The target is a response regulator receiver protein from Frankiaceae, possibly a single domain of it.

Target sequence: MRAIGTRPYIPGRALIVDDNDMIRTLVSRLLSHDGHEVDAAASVEDALALPVADYHALIIDVRLGAERGTDLIERLRSQDPSMPARCLLLTGGIDDDLPPDVAVLYKPFTADDLSAAVRALGDVQPSGASPR

Starting nanobody, numbered sequentially along the chain: QVQLQESGGGLVQAGGSLRLSCAGSGRISDLDYVAWFRQAPGKEREFVSSIDRSSDYKVYRDSVKGRFTIARDNAANAVYLQMNSLKPEDTAVYYCAAVDMFNDDDYWGQGTQVTVSS

Predicted structure:
């Protein structure tokens, strides 16, 4: 199947990475309600075992137990420099040193906030653009 | 801290109705989402419905949409699940759950049994 560029928005495959079972389930349900096909992972290792290049959106909590979601993003960047443009970090606002080229959604967020942030990833041009 | 307690379960005939209540020992209105989950014997726990704090945005599992209604009553410090047109496949233990996204905390009740006889 081929992605249709702009309008209407066509949901695709999404990955939620969060070590909290309740949040992972809720975010999965919110994204599925929007029509996405959603997979979930509880850790960096579990996420990297999935076909990460197939997801049009990767929603990643900054805090993943002993690791950080930014560690996952740097692993993805090293494999494919276009991957950070498909990532959305979830943060409580006290996390430092977030990559400036990755979209951020601050907790707490509503269902509408999440939906809008994920849709905005689909509108971002691929690589080669200056992030400013 | 919040402790959650479900009530309102019981035995009901197919086609009947029940209203589940989730009461909190602390202010439920401070939690970002409140949700109902259910677990039938030998099956995985599954999402039923949720309601968010700020917009009253409601999500339902497809199989209950149009039959179940979630509602928040902040004055009563409670969340309700009105279950209509009950079917035998709705038989499960129903759990109330809530999440505080900022602190990455989640809270679960002890569950209440719902049994729908044919």
């Amino acid at each position: 199947m081929r992605a249709i560029g702009t309008r209407p928005y066509i949901p695709g495959r999404a990955l939620i990475v969060d070590d909290n079972d309740m949040i992972r389930t809720l975010v999965s349900r919110l994204l599925s309600h929007d029509g996405h096909e959603v997979d979930a992972a509880a850790s960096v290792e579990d996420a990297l075992a999935l076909p990460v290049a197939d997801y049009h959106a990767l929603i990643i909590d900054v805090r993943l137990g002993a690791e950080r979601g930014t560690d996952l993003i740097e692993r993805l960047r090293s494999q494919d420099p276009s991957m950070p443009a498909r990532c959305l970090l979830l943060t409580g606002g006290i996390d430092d040193d977030l990559p400036p080229d990755v979209a951020v959604l601050y907790k707490p967020f509503t269902a509408d906030d999440l939906s809008a942030a994920v849709r905005a990833l689909g509108d971002v041009q691929p690589s080669g653009a200056s992030p400013r | 801290q919040v402790q959650l307690q479900e009530s309102g379960g019981g035995l009901v005939q197919a086609g009947g109705s029940l209203r589940l209540s989730c009461a909190g020992s602390g202010r439920i209105s401070d939690l970002d989402y409140v949700a109902w989950f259910r677990q039938a014997p030998g099956k995985e726990r599954e999402f039923v419905s949720s309601i968010d704090r700020s917009s009253d945005y409601k999500v339902y599992r497809d199989s209950v949409k149009g039959r179940f209604t979630i509602a928040r009553d902040n004055a009563a410090n409670a969340v309700y699940l009105q279950m209509n047109s009950l079917k035998p496949e709705d038989t499960a233990v129903y759990y109330c759950a809530a999440v505080d996204m900022f602190n990455d905390d989640d809270y679960w009740g002890q569950g209440t049994q719902v049994t729908v006889s044919s």

All structures here are computed, and each mutation's effect is inferred from those predictions rather than measured.

## Step 1: Three CDR3 positions

We begin with p.Val99Ile, p.Phe102Leu and p.Asp104Arg. The binder's Val99 packs on target Met22 and Ile23. Phe102 rests on target Gly92 and makes a backbone hydrogen bond to Arg63, while Asp104 bonds to Asn20 near the target's acidic Asp18, Asp19 and Asp61.

Given these mutations, the variant is expected to equal the starting design in binding. Ile99 trades Ile23 for Leu26, Leu102 keeps only Gly92, and Arg104 grazes Asn20. Lost hydrogen bonds may offset the relief from charge repulsion. The start remains our working design.

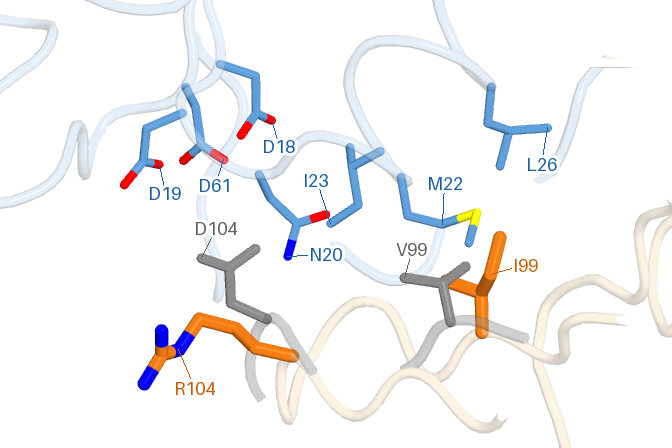
Mutations p.Asp104Arg and p.Val99Ile near target Asn20, Met22 and Ile23, with old side chains gray, new ones orange and target residues blue. Only one of the repeated predictions is pictured each time, with dashes for its possible hydrogen bonds; some don't hold up in repeat predictions, and the text doesn't count them.

## Step 2: Position 106

In CDR3, p.Asp106Asn neutralizes a side chain lying against target Met22.

This binder is predicted to stick as well as the working design. Asn106 adds hydrogen bonds to target Asn20 and Asp21, and binder Met101 reaches Ile23. Exposed hydrogen bonds compete with water, which may explain the lack of gain. We keep Asp106.

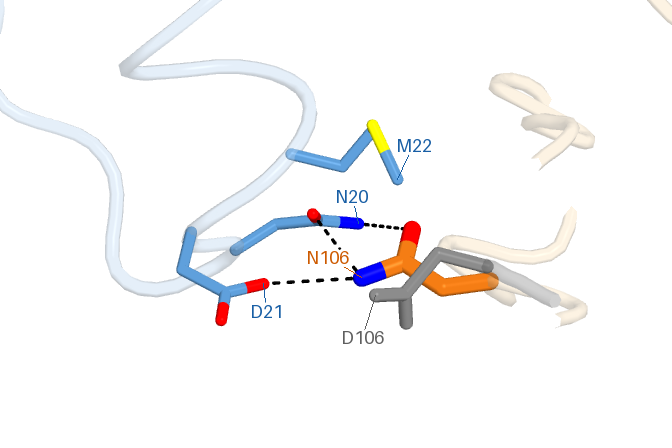
Mutation p.Asp106Asn beside target Asn20, Asp21 and Met22.

## Step 3: Position 102

Next, p.Phe102Arg replaces the aromatic residue that touches target Gly92 and Arg63.

With this mutation, predicted affinity rises. Arg102 packs on target Pro108 instead, although binder Asp104 loses its backbone bond to Asn20. A long, flexible chain may fit here better than a rigid ring. This becomes the working design.

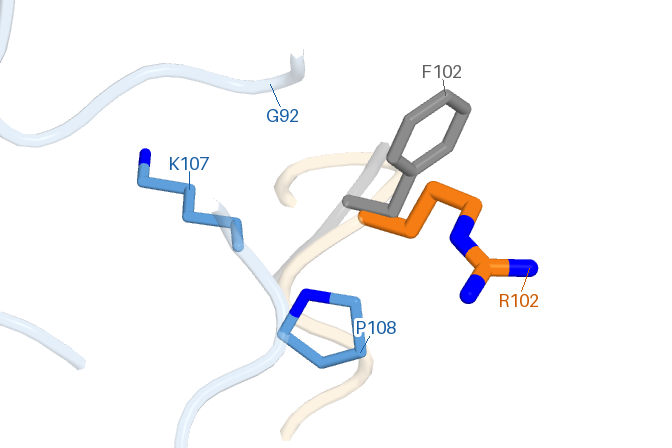
Mutation p.Phe102Arg with target Gly92, Lys107 and Pro108.

## Step 4: Position 102 again

Mutation p.Arg102Met removes the charge from the side chain on target Pro108.

This binder is modelled as binding as strongly as the working design. Met102 lies against target Lys107 and Pro108, suggesting that reach and flexibility matter more than charge. Arg102 stays.

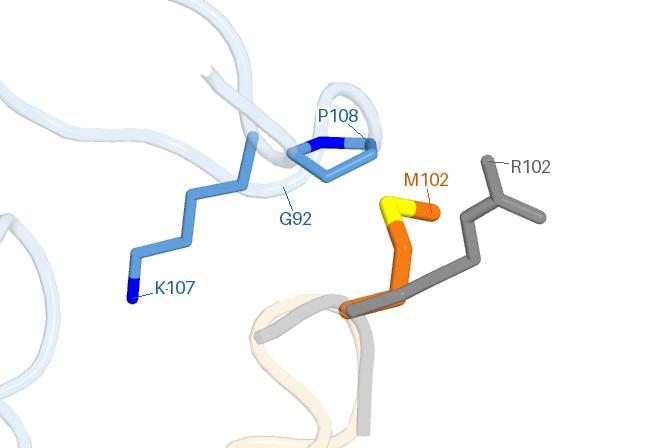
Mutation p.Arg102Met near target Lys107 and Pro108.

## Step 5: Two CDR3 aspartates

Here p.Asp104Pro and p.Asp106Gly replace an aspartate near target Asp61 and another on Met22.

The variant is predicted to show far weaker binding than the working design. The model cannot place it reliably. Proline restricts the backbone and glycine loosens it, so either could distort CDR3. Both are dropped.

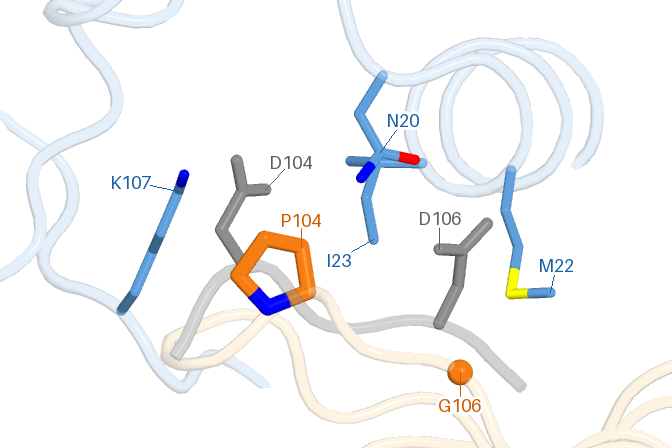
Mutations p.Asp104Pro and p.Asp106Gly with target Asn20, Met22 and Lys107.

## Step 6: Positions 52 and 99

We pair p.Asp52Glu in CDR2 with p.Val99Leu in CDR3. Asp52 only brushes target Thr110 and Ala111, while Val99 packs on Met22 and Ile23.

Given this pair, the variant is expected to surpass the working design. The longer Glu52 packs on Thr110 and hydrogen-bonds to Ala111's backbone, and Leu99 keeps both hydrophobic partners. Binder Tyr57 gains packing on target His33, while Met101 leaves Lys107. Extra reach could help at either position, and both mutations carry forward.

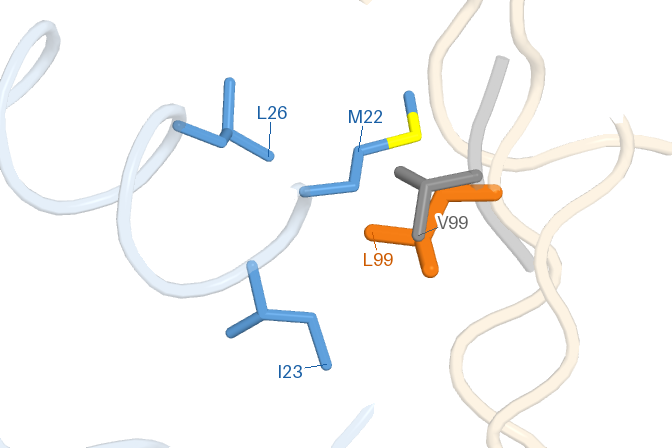
Mutation p.Val99Leu against target Met22, Ile23 and Leu26.

## Step 7: CDR1 and CDR2

This step combines p.Asp32Ser, p.Glu52Lys and p.Tyr57Arg. Asp32 grazes target Pro108, Glu52 holds Thr110 and Ala111, and Tyr57 packs on Leu30, His33 and Ala111, hydrogen-bonding to the histidine.

The binder bearing them is predicted to stick far worse than the working design. No dependable pose emerges. Lysine cannot accept a hydrogen bond as glutamate can, and arginine may replace the ring poorly, but these effects are entangled. We keep none.

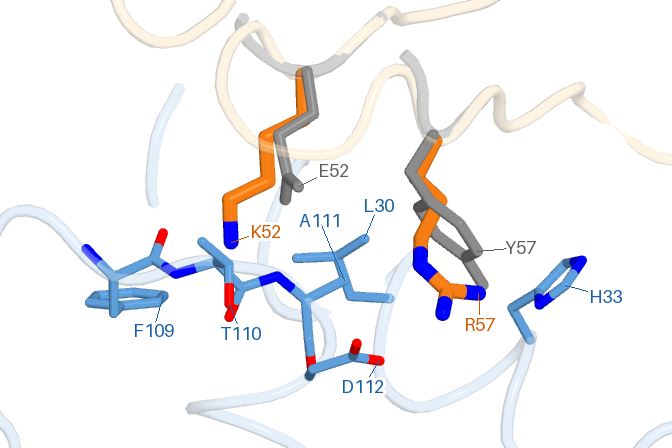
Mutations p.Tyr57Arg and p.Glu52Lys, laid onto the earlier pose, near target His33, Thr110 and Ala111.

## Step 8: Along CDR3

Now come p.Met101Leu, p.Asn103Ser and p.Asp106Asn. Met101 packs on target Pro108 and Phe109, Asn103 has no lasting partner, and Asp106 now hydrogen-bonds to Asn20.

With these mutations, predicted affinity stays where it was. Leu101 adds target Ile23 and Lys107, Asn106 adds Met22, and Ser103 remains free. Binder Asp104 regains its backbone bond to Asn20 but nears Asp61, a repulsion that may cancel the added packing. The working design stands.

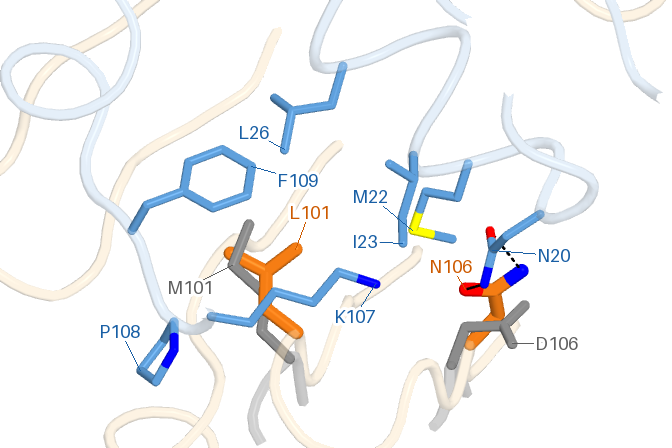
Mutations p.Met101Leu and p.Asp106Asn with target Asn20, Met22, Pro108 and Phe109.

## Step 9: Positions 57 and 97

Mutation p.Tyr57Glu replaces the ring on target Leu30, His33 and Ala111, while p.Ala97Ser alters a CDR3 contact with Met22.

This binder is computed to bind more weakly than the working design. Ser97 still touches Met22, but Glu57 loses the ring's contacts and sits near target Asp112. Lost packing and like charges probably outweigh the easing of a repulsion between binder Arg61 and target Arg29. Neither mutation stays.

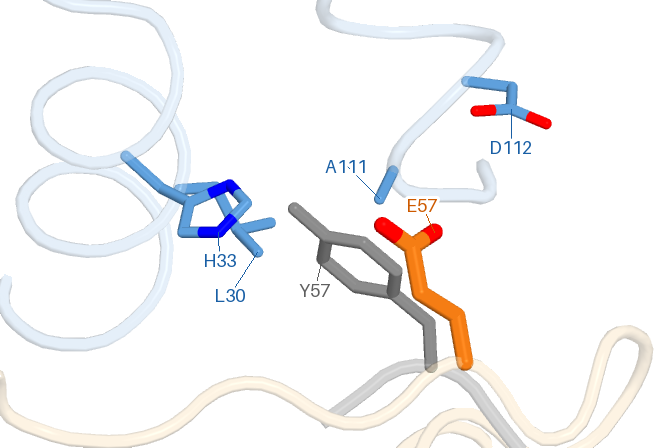
Mutation p.Tyr57Glu near target Leu30, His33, Ala111 and Asp112.

## Step 10: Positions 58, 105 and 106

We try p.Lys58Thr in CDR2 with p.Asp105Arg and p.Asp106Asn. Of the old residues, only Asp106 steadily touches the target, at Asn20.

The variant is predicted to show stronger binding than the working design. Asn106 hydrogen-bonds to target Asn20 and Asp21 and packs on Met22. Thr58 and Arg105 find no partner, and binder Asp104 loses a salt bridge to Lys107.

Asn106 brought no gain earlier, so contacts alone don't explain this. A less negative CDR3 may suit the target's acidic patch. All three carry forward.

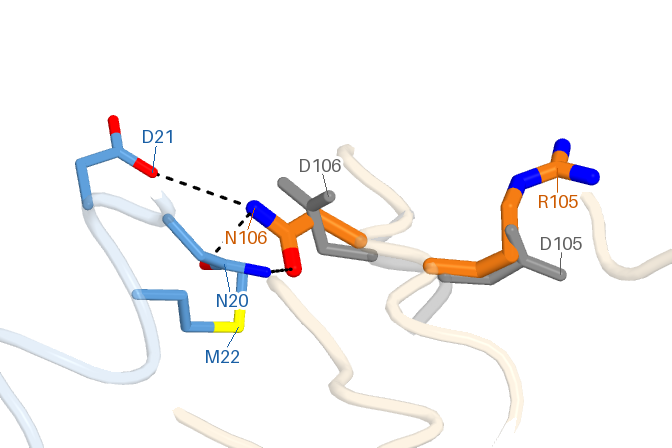
Mutations p.Asp106Asn and p.Asp105Arg near target Asn20, Asp21 and Met22.

## Step 11: Positions 52 and 104

Here p.Glu52Lys joins p.Asp104Thr. Glu52 bonds to target Ala111's backbone, and Asp104 to Asn20.

Given these mutations, the variant is expected to fall far short of the working design. Its placement is uncertain. Lys52 also appeared in step 7, making it a suspect, though Thr104 may contribute. Both are discarded.

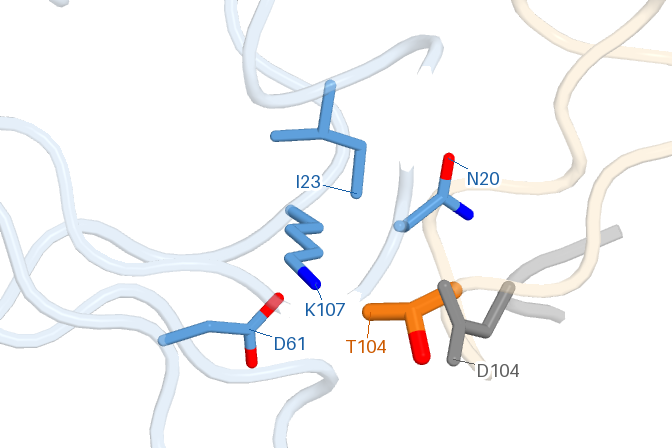
Mutation p.Asp104Thr with target Asn20, Asp61 and Lys107.

## Step 12: Positions 57 and 102

Next are p.Tyr57Gln and p.Arg102Asn. Tyr57 packs on target Leu30 and Ala111 and bonds to His33, while Arg102 now only skims Gly92, Lys107 and Pro108.

This binder is predicted to stick far worse than the working design. Asn102 packs on Pro108, but Gln57 retains just a faint touch on Ala111, so the missing ring seems the likelier cause. We keep neither.

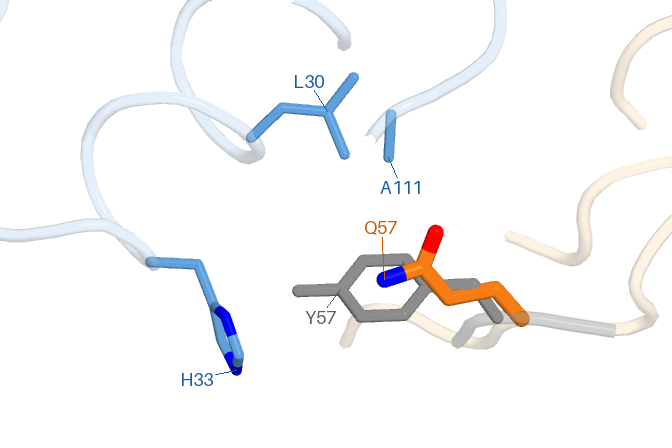
Mutation p.Tyr57Gln beside target Leu30, His33 and Ala111.

## Step 13: Position 50

In CDR2, p.Ser50Gly removes a side chain that lightly touches target Leu26.

With this mutation, predicted affinity falls. Gly50 loses that contact, though binder Arg45 gains a salt bridge to target Asp21. The contacts hardly explain the drop, and perhaps serine steadies the binder's own structure. Ser50 stays.

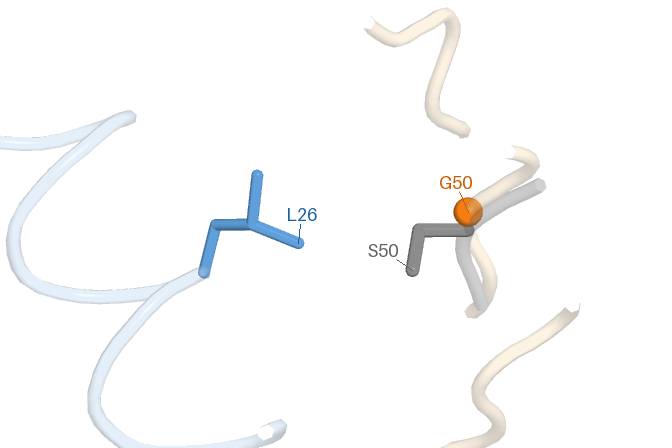
Mutation p.Ser50Gly near target Leu26.

## Step 14: Three small polar residues

We combine p.Tyr57Asn, p.Met101Ser and p.Arg102Asn. Tyr57 contacts target Leu30, His33 and Ala111, Met101 covers Pro108 and Phe109, and Arg102 hovers by Pro108.

This binder is computed to bind far more weakly than the working design. No trustworthy pose is found. Shortening these side chains probably strips packing from two regions at once, and all are dropped.

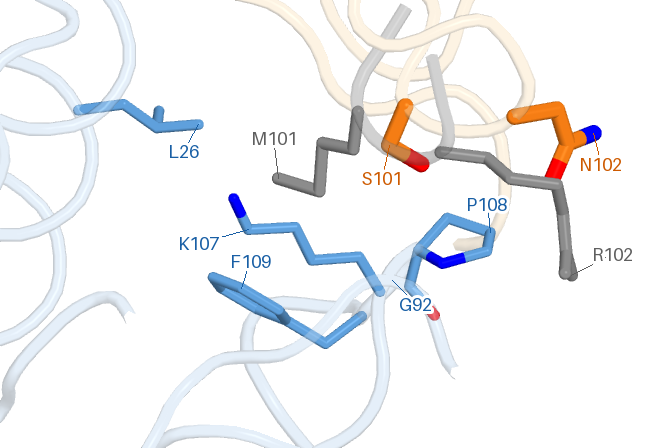
Mutations p.Met101Ser and p.Arg102Asn, laid onto the earlier pose, near target Pro108 and Phe109.

## Step 15: Three aliphatic residues

This step brings p.Tyr33Val, p.Ser54Leu and p.Tyr57Leu. In CDR1, Tyr33 packs on target Leu26 and hydrogen-bonds to Ala111's backbone. In CDR2, Ser54 brushes Thr110 and Tyr57 spans Leu30, His33 and Ala111.

The variant is predicted to show weaker binding than the working design. Val33 keeps Leu26, Leu54 packs on Thr110 and Glu52 settles against Ala111, but Leu57 scarcely reaches its neighbors. Both tyrosine hydrogen bonds vanish, and hydrophobicity alone seems a poor substitute. None is kept.

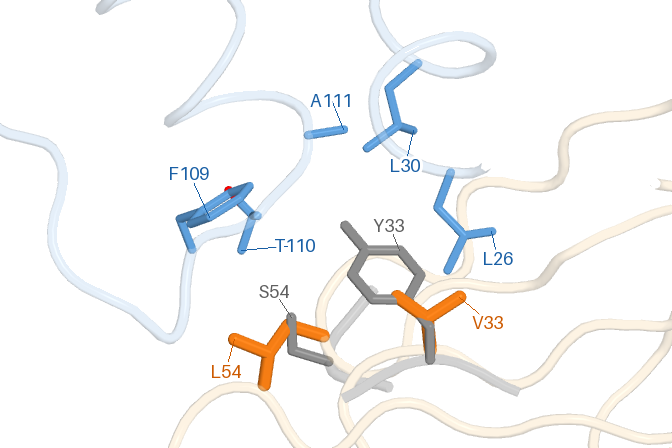
Mutations p.Tyr33Val and p.Ser54Leu with target Leu26, Thr110 and Ala111.

## Step 16: Positions 33, 54 and 97

Now we try p.Tyr33Phe, p.Ser54Gly and p.Ala97Tyr. Tyr33 contacts target Leu26 and Ala111, Ser54 grazes Thr110, and Ala97 sits against Met22.

Given these mutations, the variant is expected to fall well below the working design in binding. Phe33 adds target Leu30 but lacks the hydroxyl for Ala111, and Gly54 touches nothing steadily. Tyr97 packs on Met22, while binder Leu99 loses that contact and Asn106 loses its hydrogen bonds, suggesting crowding. The working design is unchanged.

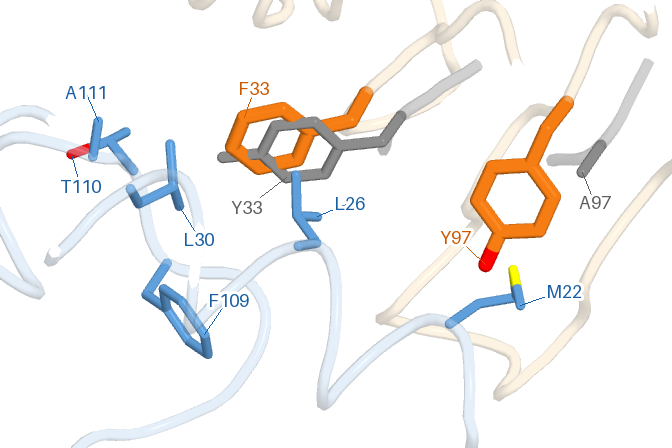
Mutations p.Tyr33Phe and p.Ala97Tyr with target Met22, Leu26, Leu30 and Ala111.

## Step 17: Positions 52 and 101

Mutations p.Glu52Arg and p.Met101Leu replace the glutamate on target Thr110 and Ala111 and the methionine on Pro108 and Phe109.

This binder is predicted to stick far worse than the working design, and the model settles on no convincing pose. Leu101 was tolerated in step 8, so suspicion again falls on a positive residue at 52. Neither is kept.

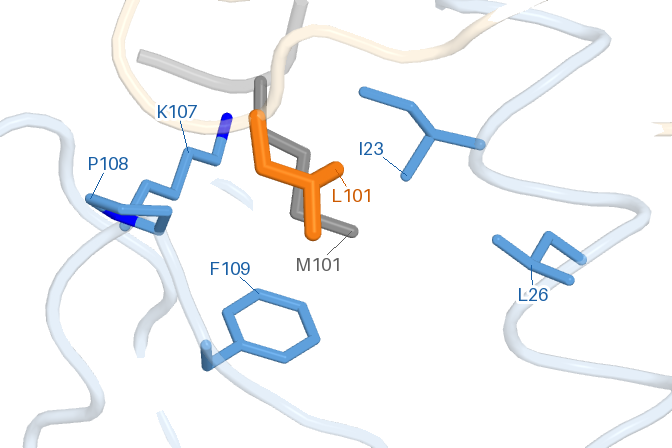
Mutation p.Met101Leu near target Lys107, Pro108 and Phe109.

## What this target wants

The best design comes from step 10 and carries p.Asp52Glu, p.Lys58Thr, p.Val99Leu, p.Phe102Arg, p.Asp105Arg and p.Asp106Asn. It is predicted to bind far better than the start, with moderate confidence in the interface.

Final sequence: QVQLQESGGGLVQAGGSLRLSCAGSGRISDLDYVAWFRQAPGKEREFVSSIERSSDYTVYRDSVKGRFTIARDNAANAVYLQMNSLKPEDTAVYYCAALDMRNDRNYWGQGTQVTVSS

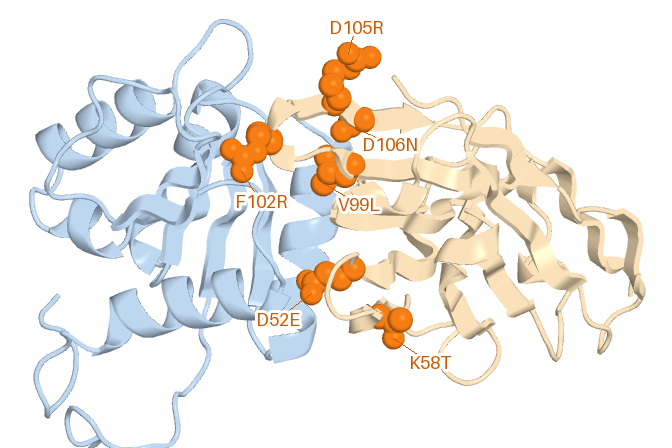
The final complex, with the target pale blue, the binder pale orange and mutated side chains as orange spheres.

The predictions favor hydrophobic cover for the target's helical Met22, Ile23, Thr25 and Leu26. Binder Tyr33, Ala97 and Leu99 supply it, alongside framework Phe37, Phe47 and Trp108, which were never varied. Position 97 seems best kept small.

Around target Leu30, His33, Thr110 and Ala111, they favor packing combined with hydrogen bonding, from binder Tyr33, Glu52 and Tyr57. At target Pro108 and Phe109, they favor methionine or leucine at binder position 101 and a long, flexible residue at 102. Polar Asp104 and Asn106 meet the target's Asn20 and Asp21 edge, where a less acidic CDR3 may help.

The predictions disfavor glycine at 50. They also disfavor every variant that replaces either tyrosine, puts a positive charge at 52, or brings proline and glycine into CDR3, though those mutations were only tested in combination.